A binder for the phage gp6-like head-tail connector protein of Rhodobacterales faces a problem of mixed chemistry. The site is made of loops, where greasy side chains alternate with charges and exposed backbone, so a helical partner must cover the nonpolar patches without stranding the polar groups between them.

The target sequence is: MYLVEPTPLSTARLPIPGLQAHLRLGTGFTDDDAQDALLEQVLRASLAEVERLCAKAVLIRDFVWTTHAWRDPGRQVLPRGPLVSVEGLTITDIDGSAQAIAPDAYRVDRDAQRPALVARGFVLPQIPVGGSAAVTFRAGFADDWSDAPSDLALAVLSLAAARYEDRAAEGTLPPGVQALLAPHRPHRLLGGM

The starting minibinder, of 88 residues, is: SYMEEYLESDDVRNEIGDILDRNKHDPRFGKLFAKFQRIYRQIAAAEEALEEAGGDSEALIRRLRRLYRKMRKLRKAVRRLDAEERAQ

All structures and effects described here are computational predictions for the interface, not measurements. Each mutant is made from, and compared with, the best design so far, called the template.

With the starting template as the baseline, L to M at position 20 plus G to M at position 30 sharply lowers predicted affinity. Binder L20, in helix 1, grazes target P73, F122 and V123, and G30, in helix 2, just reaches the same F122. The mutant cannot be placed reliably. Two long side chains may crowd this patch, but their effects are not separated.

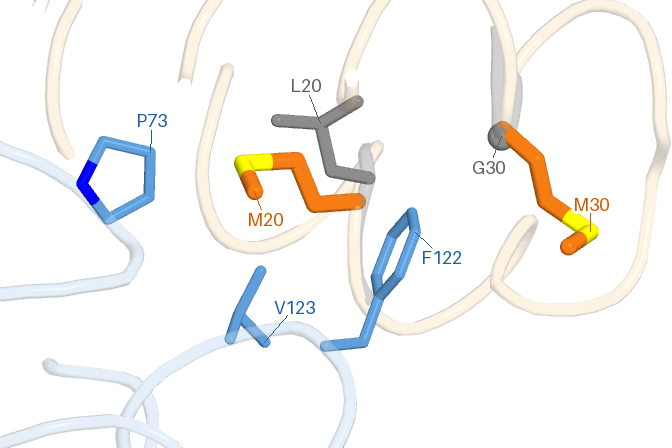
L to M at position 20 and G to M at position 30, overlaid on the template's pose near target P73, F122 and V123, with old side chains gray, new ones orange and target residues blue. Throughout, dashed lines are the polar contacts of just the one model drawn; the text follows the consensus of the predictions, so the two can differ.

Applied to the template, Y to K at position 40 is predicted to be highly detrimental to binding. The tyrosine, in helix 2, rests against target D72 and P73, whereas the lysine mutant has no dependable binding geometry. A charge complementary to the aspartate apparently cannot replace a broad ring.

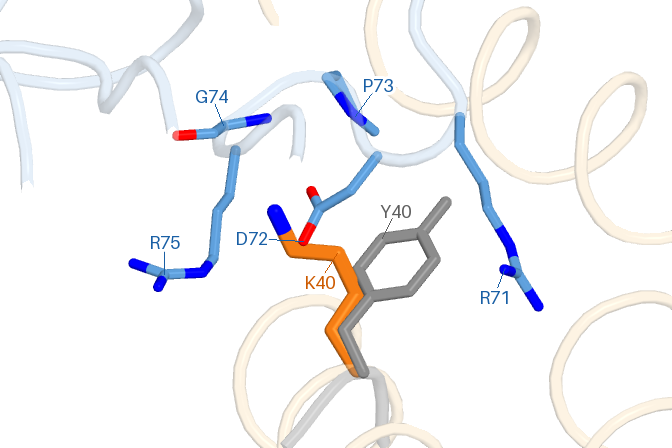
Y to K at position 40, overlaid on the template's pose beside target R71 through R75.

If you change D to N at position 18, L to Q at position 20 and D to P at position 21, predicted binding drops steeply. In the template, the backbone of D18 hydrogen-bonds to target Q126, and binder D21 lies against target V123 and Q126. No trustworthy complex remains. Proline may distort helix 1, and glutamine puts a polar group by a nonpolar patch, but neither is tested alone.

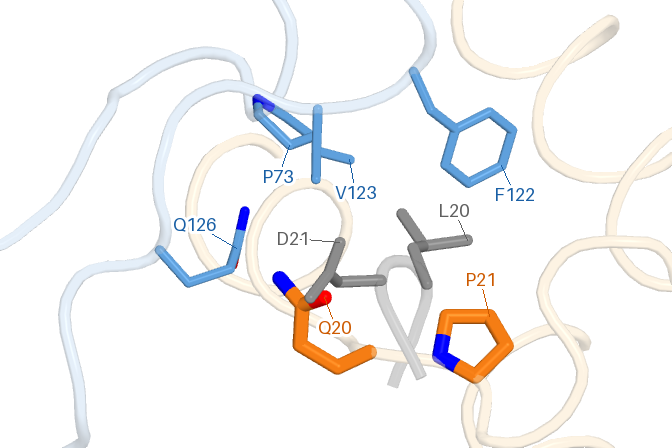
D to P at position 21 and L to Q at position 20, overlaid on the template's pose near target P73, F122, V123 and Q126.

Relative to the template, Y to L at position 2, G to A at position 17 and Q to M at position 37 make the modelled interaction far weaker. The tyrosine only brushes target L190 and G192, the glycine skims target Q126, and the glutamine has no regular partner. These sparse contacts do not explain why the mutant's placement becomes uncertain.

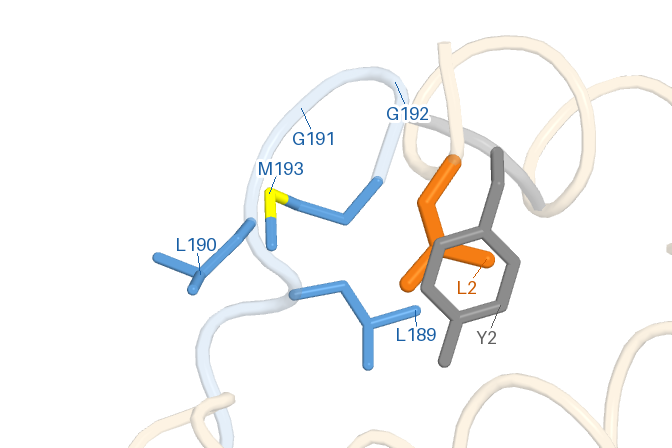
Y to L at position 2, overlaid on the template's pose beside target L189 through M193.

The mutant with Y to M at position 40, modelled with the target, is seemingly a much weaker binder. No reliable arrangement replaces the ring's contact with target D72 and P73. Methionine is nonpolar but flexible, which suggests that hydrophobicity alone is insufficient here.

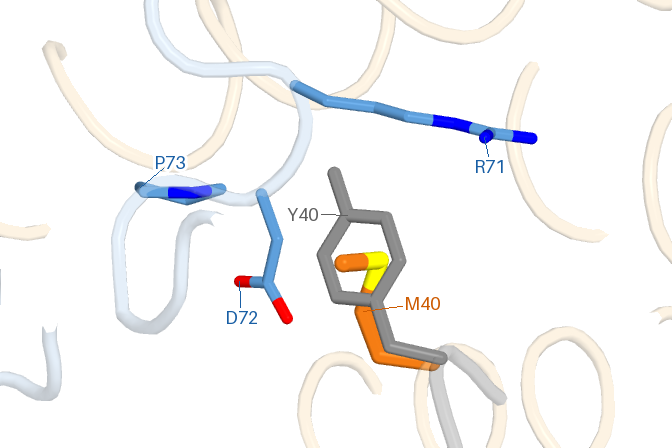
Y to M at position 40, overlaid on the template's pose beside target R71, D72 and P73.

Against the same baseline, Y to W at position 2 with R to I at position 13 greatly lowers computed affinity. Binder R13 lies along target A69 and R71 and hydrogen-bonds to the backbone of target W70. An isoleucine side chain cannot make such a bond, which may contribute to the uncertain docking, as may the bulkier ring at position 2.

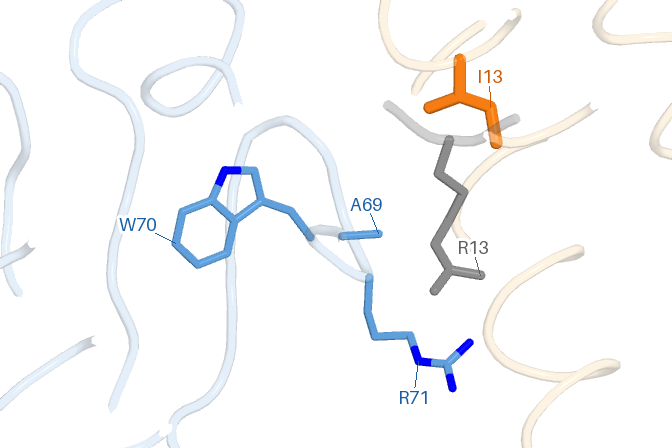
R to I at position 13, with target A69, W70 and R71.

Combining M to L at position 3 with Y to R at position 40 is predicted to be detrimental to binding. Binder M3 has no persistent target contact, so the lost ring against target D72 and P73 is the likelier cause. The mutant's geometry is too uncertain to show what arginine does instead.

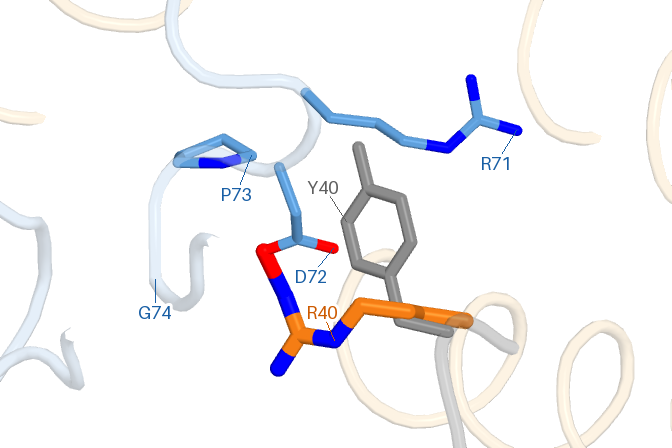
Y to R at position 40, with target R71 through G74.

If you change L to V at position 20, expected binding goes down. Valine settles against target V123, but leucine's light contacts with target P73 and F122 disappear. The shorter, beta-branched side chain probably spans the patch less well, and it is also less suited to a helix.

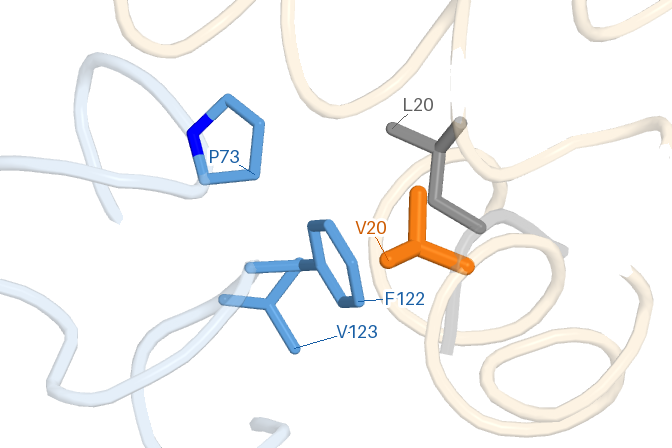
L to V at position 20, with target P73, F122 and V123.

Compared with the template, Y to M at position 2 and D to L at position 18 make the predicted interaction stronger. The methionine has no lasting target contact, while the leucine leans on target Q126 in place of the earlier backbone hydrogen bond. The binder shifts, and its D11 and N14 gain hydrogen bonds to the backbone of target G130 and P128, respectively. The benefit may come from this repositioning, and the double mutant becomes the template.

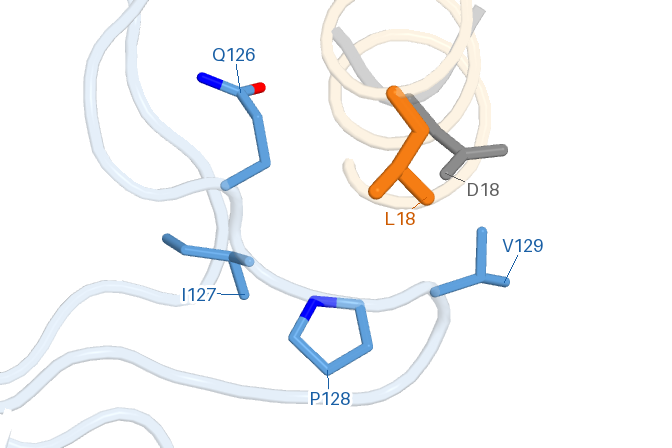
D to L at position 18, with target Q126 through V129.

Modelled in complex, the mutant with D to N at position 26 appears to bind more weakly. Neither residue in this binder loop steadily touches the target, yet binder D11 loses its bond to target G130, and binder F33 leaves target P73 and V123. An indirect effect on how the helices sit is plausible.

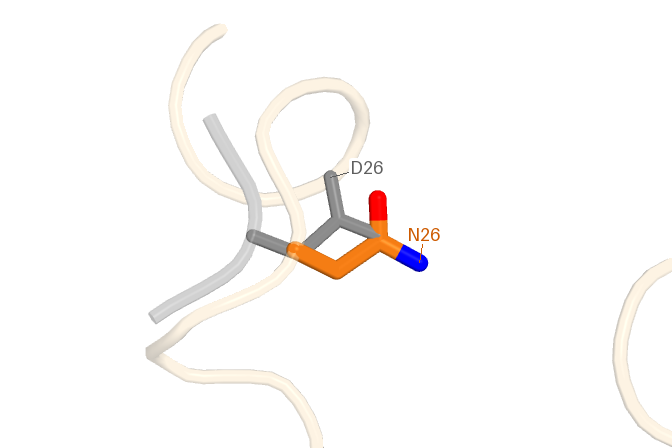
D to N at position 26, with no target residue near enough to draw.

Taking the template as the baseline, D to S at position 10 with F to I at position 33 severely lowers predicted affinity. The aspartate had rested on target H68 and A69, and the phenylalanine had bridged target P73, F122 and V123. The mutant finds no convincing placement, perhaps because isoleucine cannot span both loops, although serine may share the responsibility.

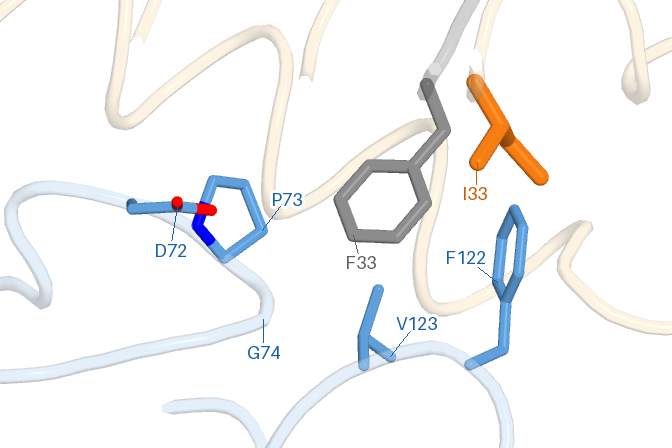
F to I at position 33, overlaid on the template's pose near target D72, P73, G74, F122 and V123.

Applied alone, Y to N at position 6 is predicted to be beneficial for binding. Neither side chain in helix 1 holds a steady target contact, so local contacts do not explain the gain. The binder does adopt a different pose, and this mutant becomes the template.

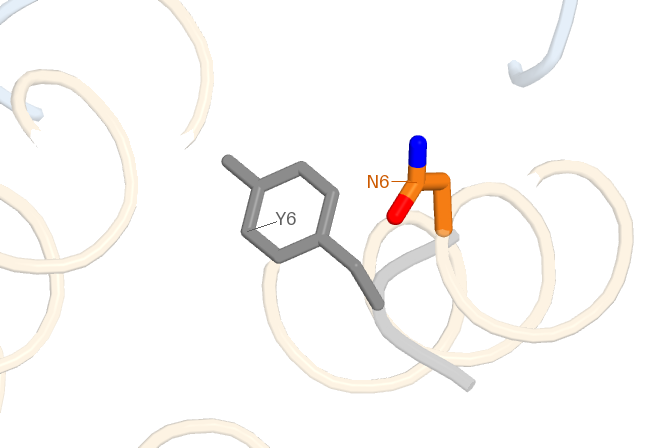
Y to N at position 6, with the old binder overlaid on the new pose and no target residue near enough to draw.

If you now change L to A at position 20, computed binding falls sharply. In this template the leucine sits against target F122, and with alanine the complex is no longer well defined. Together with the valine result, this suggests a need for nonpolar reach.

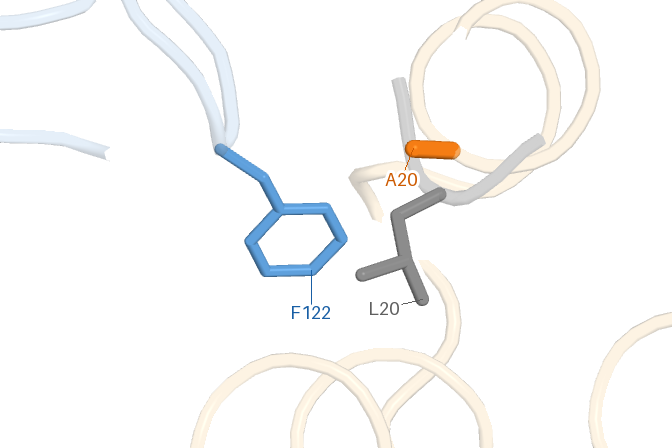
L to A at position 20, overlaid on the template's pose beside target F122.

Relative to the template, D to A at position 11, G to A at position 17 and F to R at position 33 make the predicted interaction much weaker. Binder A11 keeps only a glancing contact with target V129, binder A17 meets target V123, and the arginine retains target F122 but loses P73. Binder F36 gains contact with target F122 as binder K24 loses it, and binder Q37 no longer rests on target D72. Putting a charge in the nonpolar cluster is one plausible cause among the three.

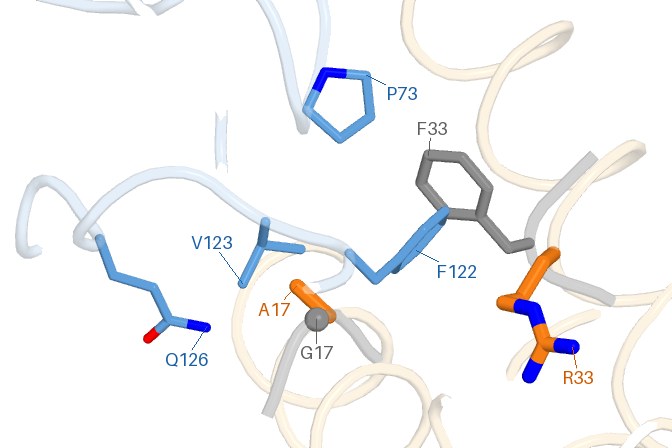
F to R at position 33 and G to A at position 17, with target P73, F122, V123 and Q126.

The mutant with D to R at position 10, L to D at position 18 and Q to R at position 37 is, as modelled, seemingly a stronger binder. Position 10 trades contact with target V129 for a hydrogen bond to the backbone of target H68. The restored aspartate hydrogen-bonds to target Q126, which leucine only grazed in this pose. Position 37 stays against target D72 and P73, but its hydrogen bond to D72 becomes a salt bridge. Any of these polar pairings could contribute, and all three mutations pass into the template.

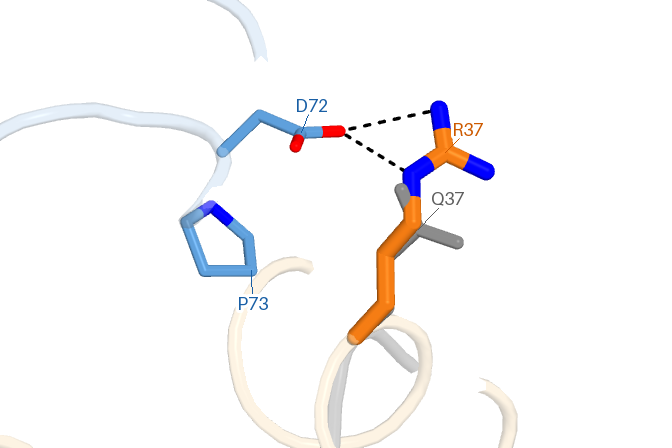
Q to R at position 37, with target D72 and P73.

With this template as the reference, G to K at position 30 plus Y to W at position 40 keeps predicted affinity near baseline. Lysine lies against target F122, which glycine scarcely reached. Tryptophan preserves tyrosine's hydrogen bond to the backbone of target W70 and its contacts with W70, D72 and P73, though not R71. Another aromatic donor thus seems tolerated, at least alongside the lysine, and the template is unchanged.

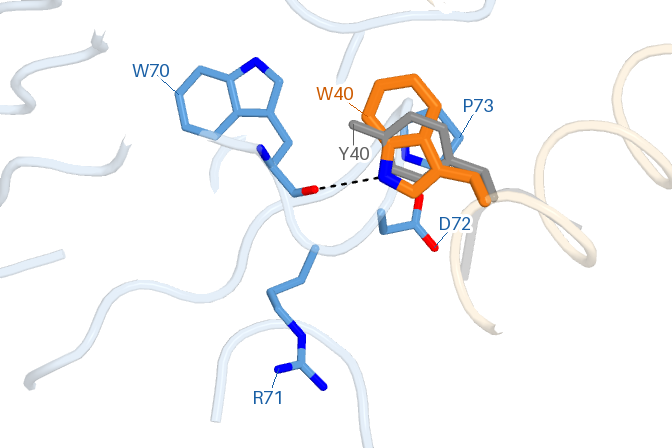
Y to W at position 40, with target W70 through P73.

The best design overall is predicted to bind far better than the start. It carries Y to M at position 2, Y to N at position 6, D to R at position 10 and Q to R at position 37, with position 18 back to aspartate.

Its sequence is: SMMEENLESRDVRNEIGDILDRNKHDPRFGKLFAKFRRIYRQIAAAEEALEEAGGDSEALIRRLRRLYRKMRKLRKAVRRLDAEERAQ

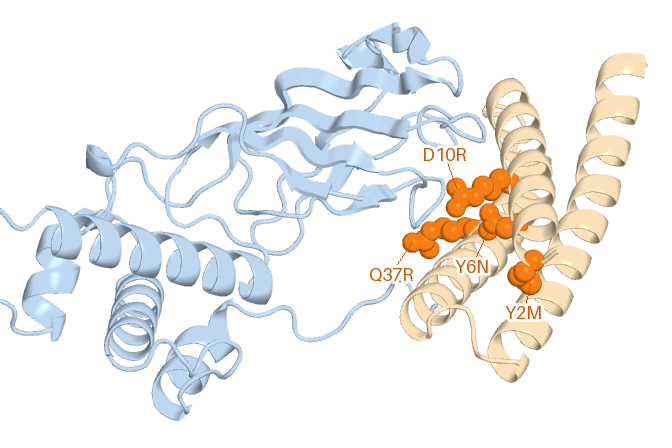
The final complex, with the target pale blue, the binder pale orange and side chains that differ from the start as orange spheres.

For this target, the predictions favor an aromatic hydrogen-bond donor at binder position 40, laid along target W70 through P73, and a nonpolar cluster of binder L20, F29, F33 and F36 covering target P73 and F122. Complementary charges flank that core, with binder R37 and R41 pairing with target D72 and binder E48 with target R71. Polar residues at binder positions 10, 14, 18 and 21 hydrogen-bond to the target's loops. The predictions disfavor a shorter side chain at position 20, a nonaromatic one at 40 and asparagine at 26. Proline at 21, alanine at 17 and replacement of binder F33 also warrant caution, although that evidence comes only from combined mutations.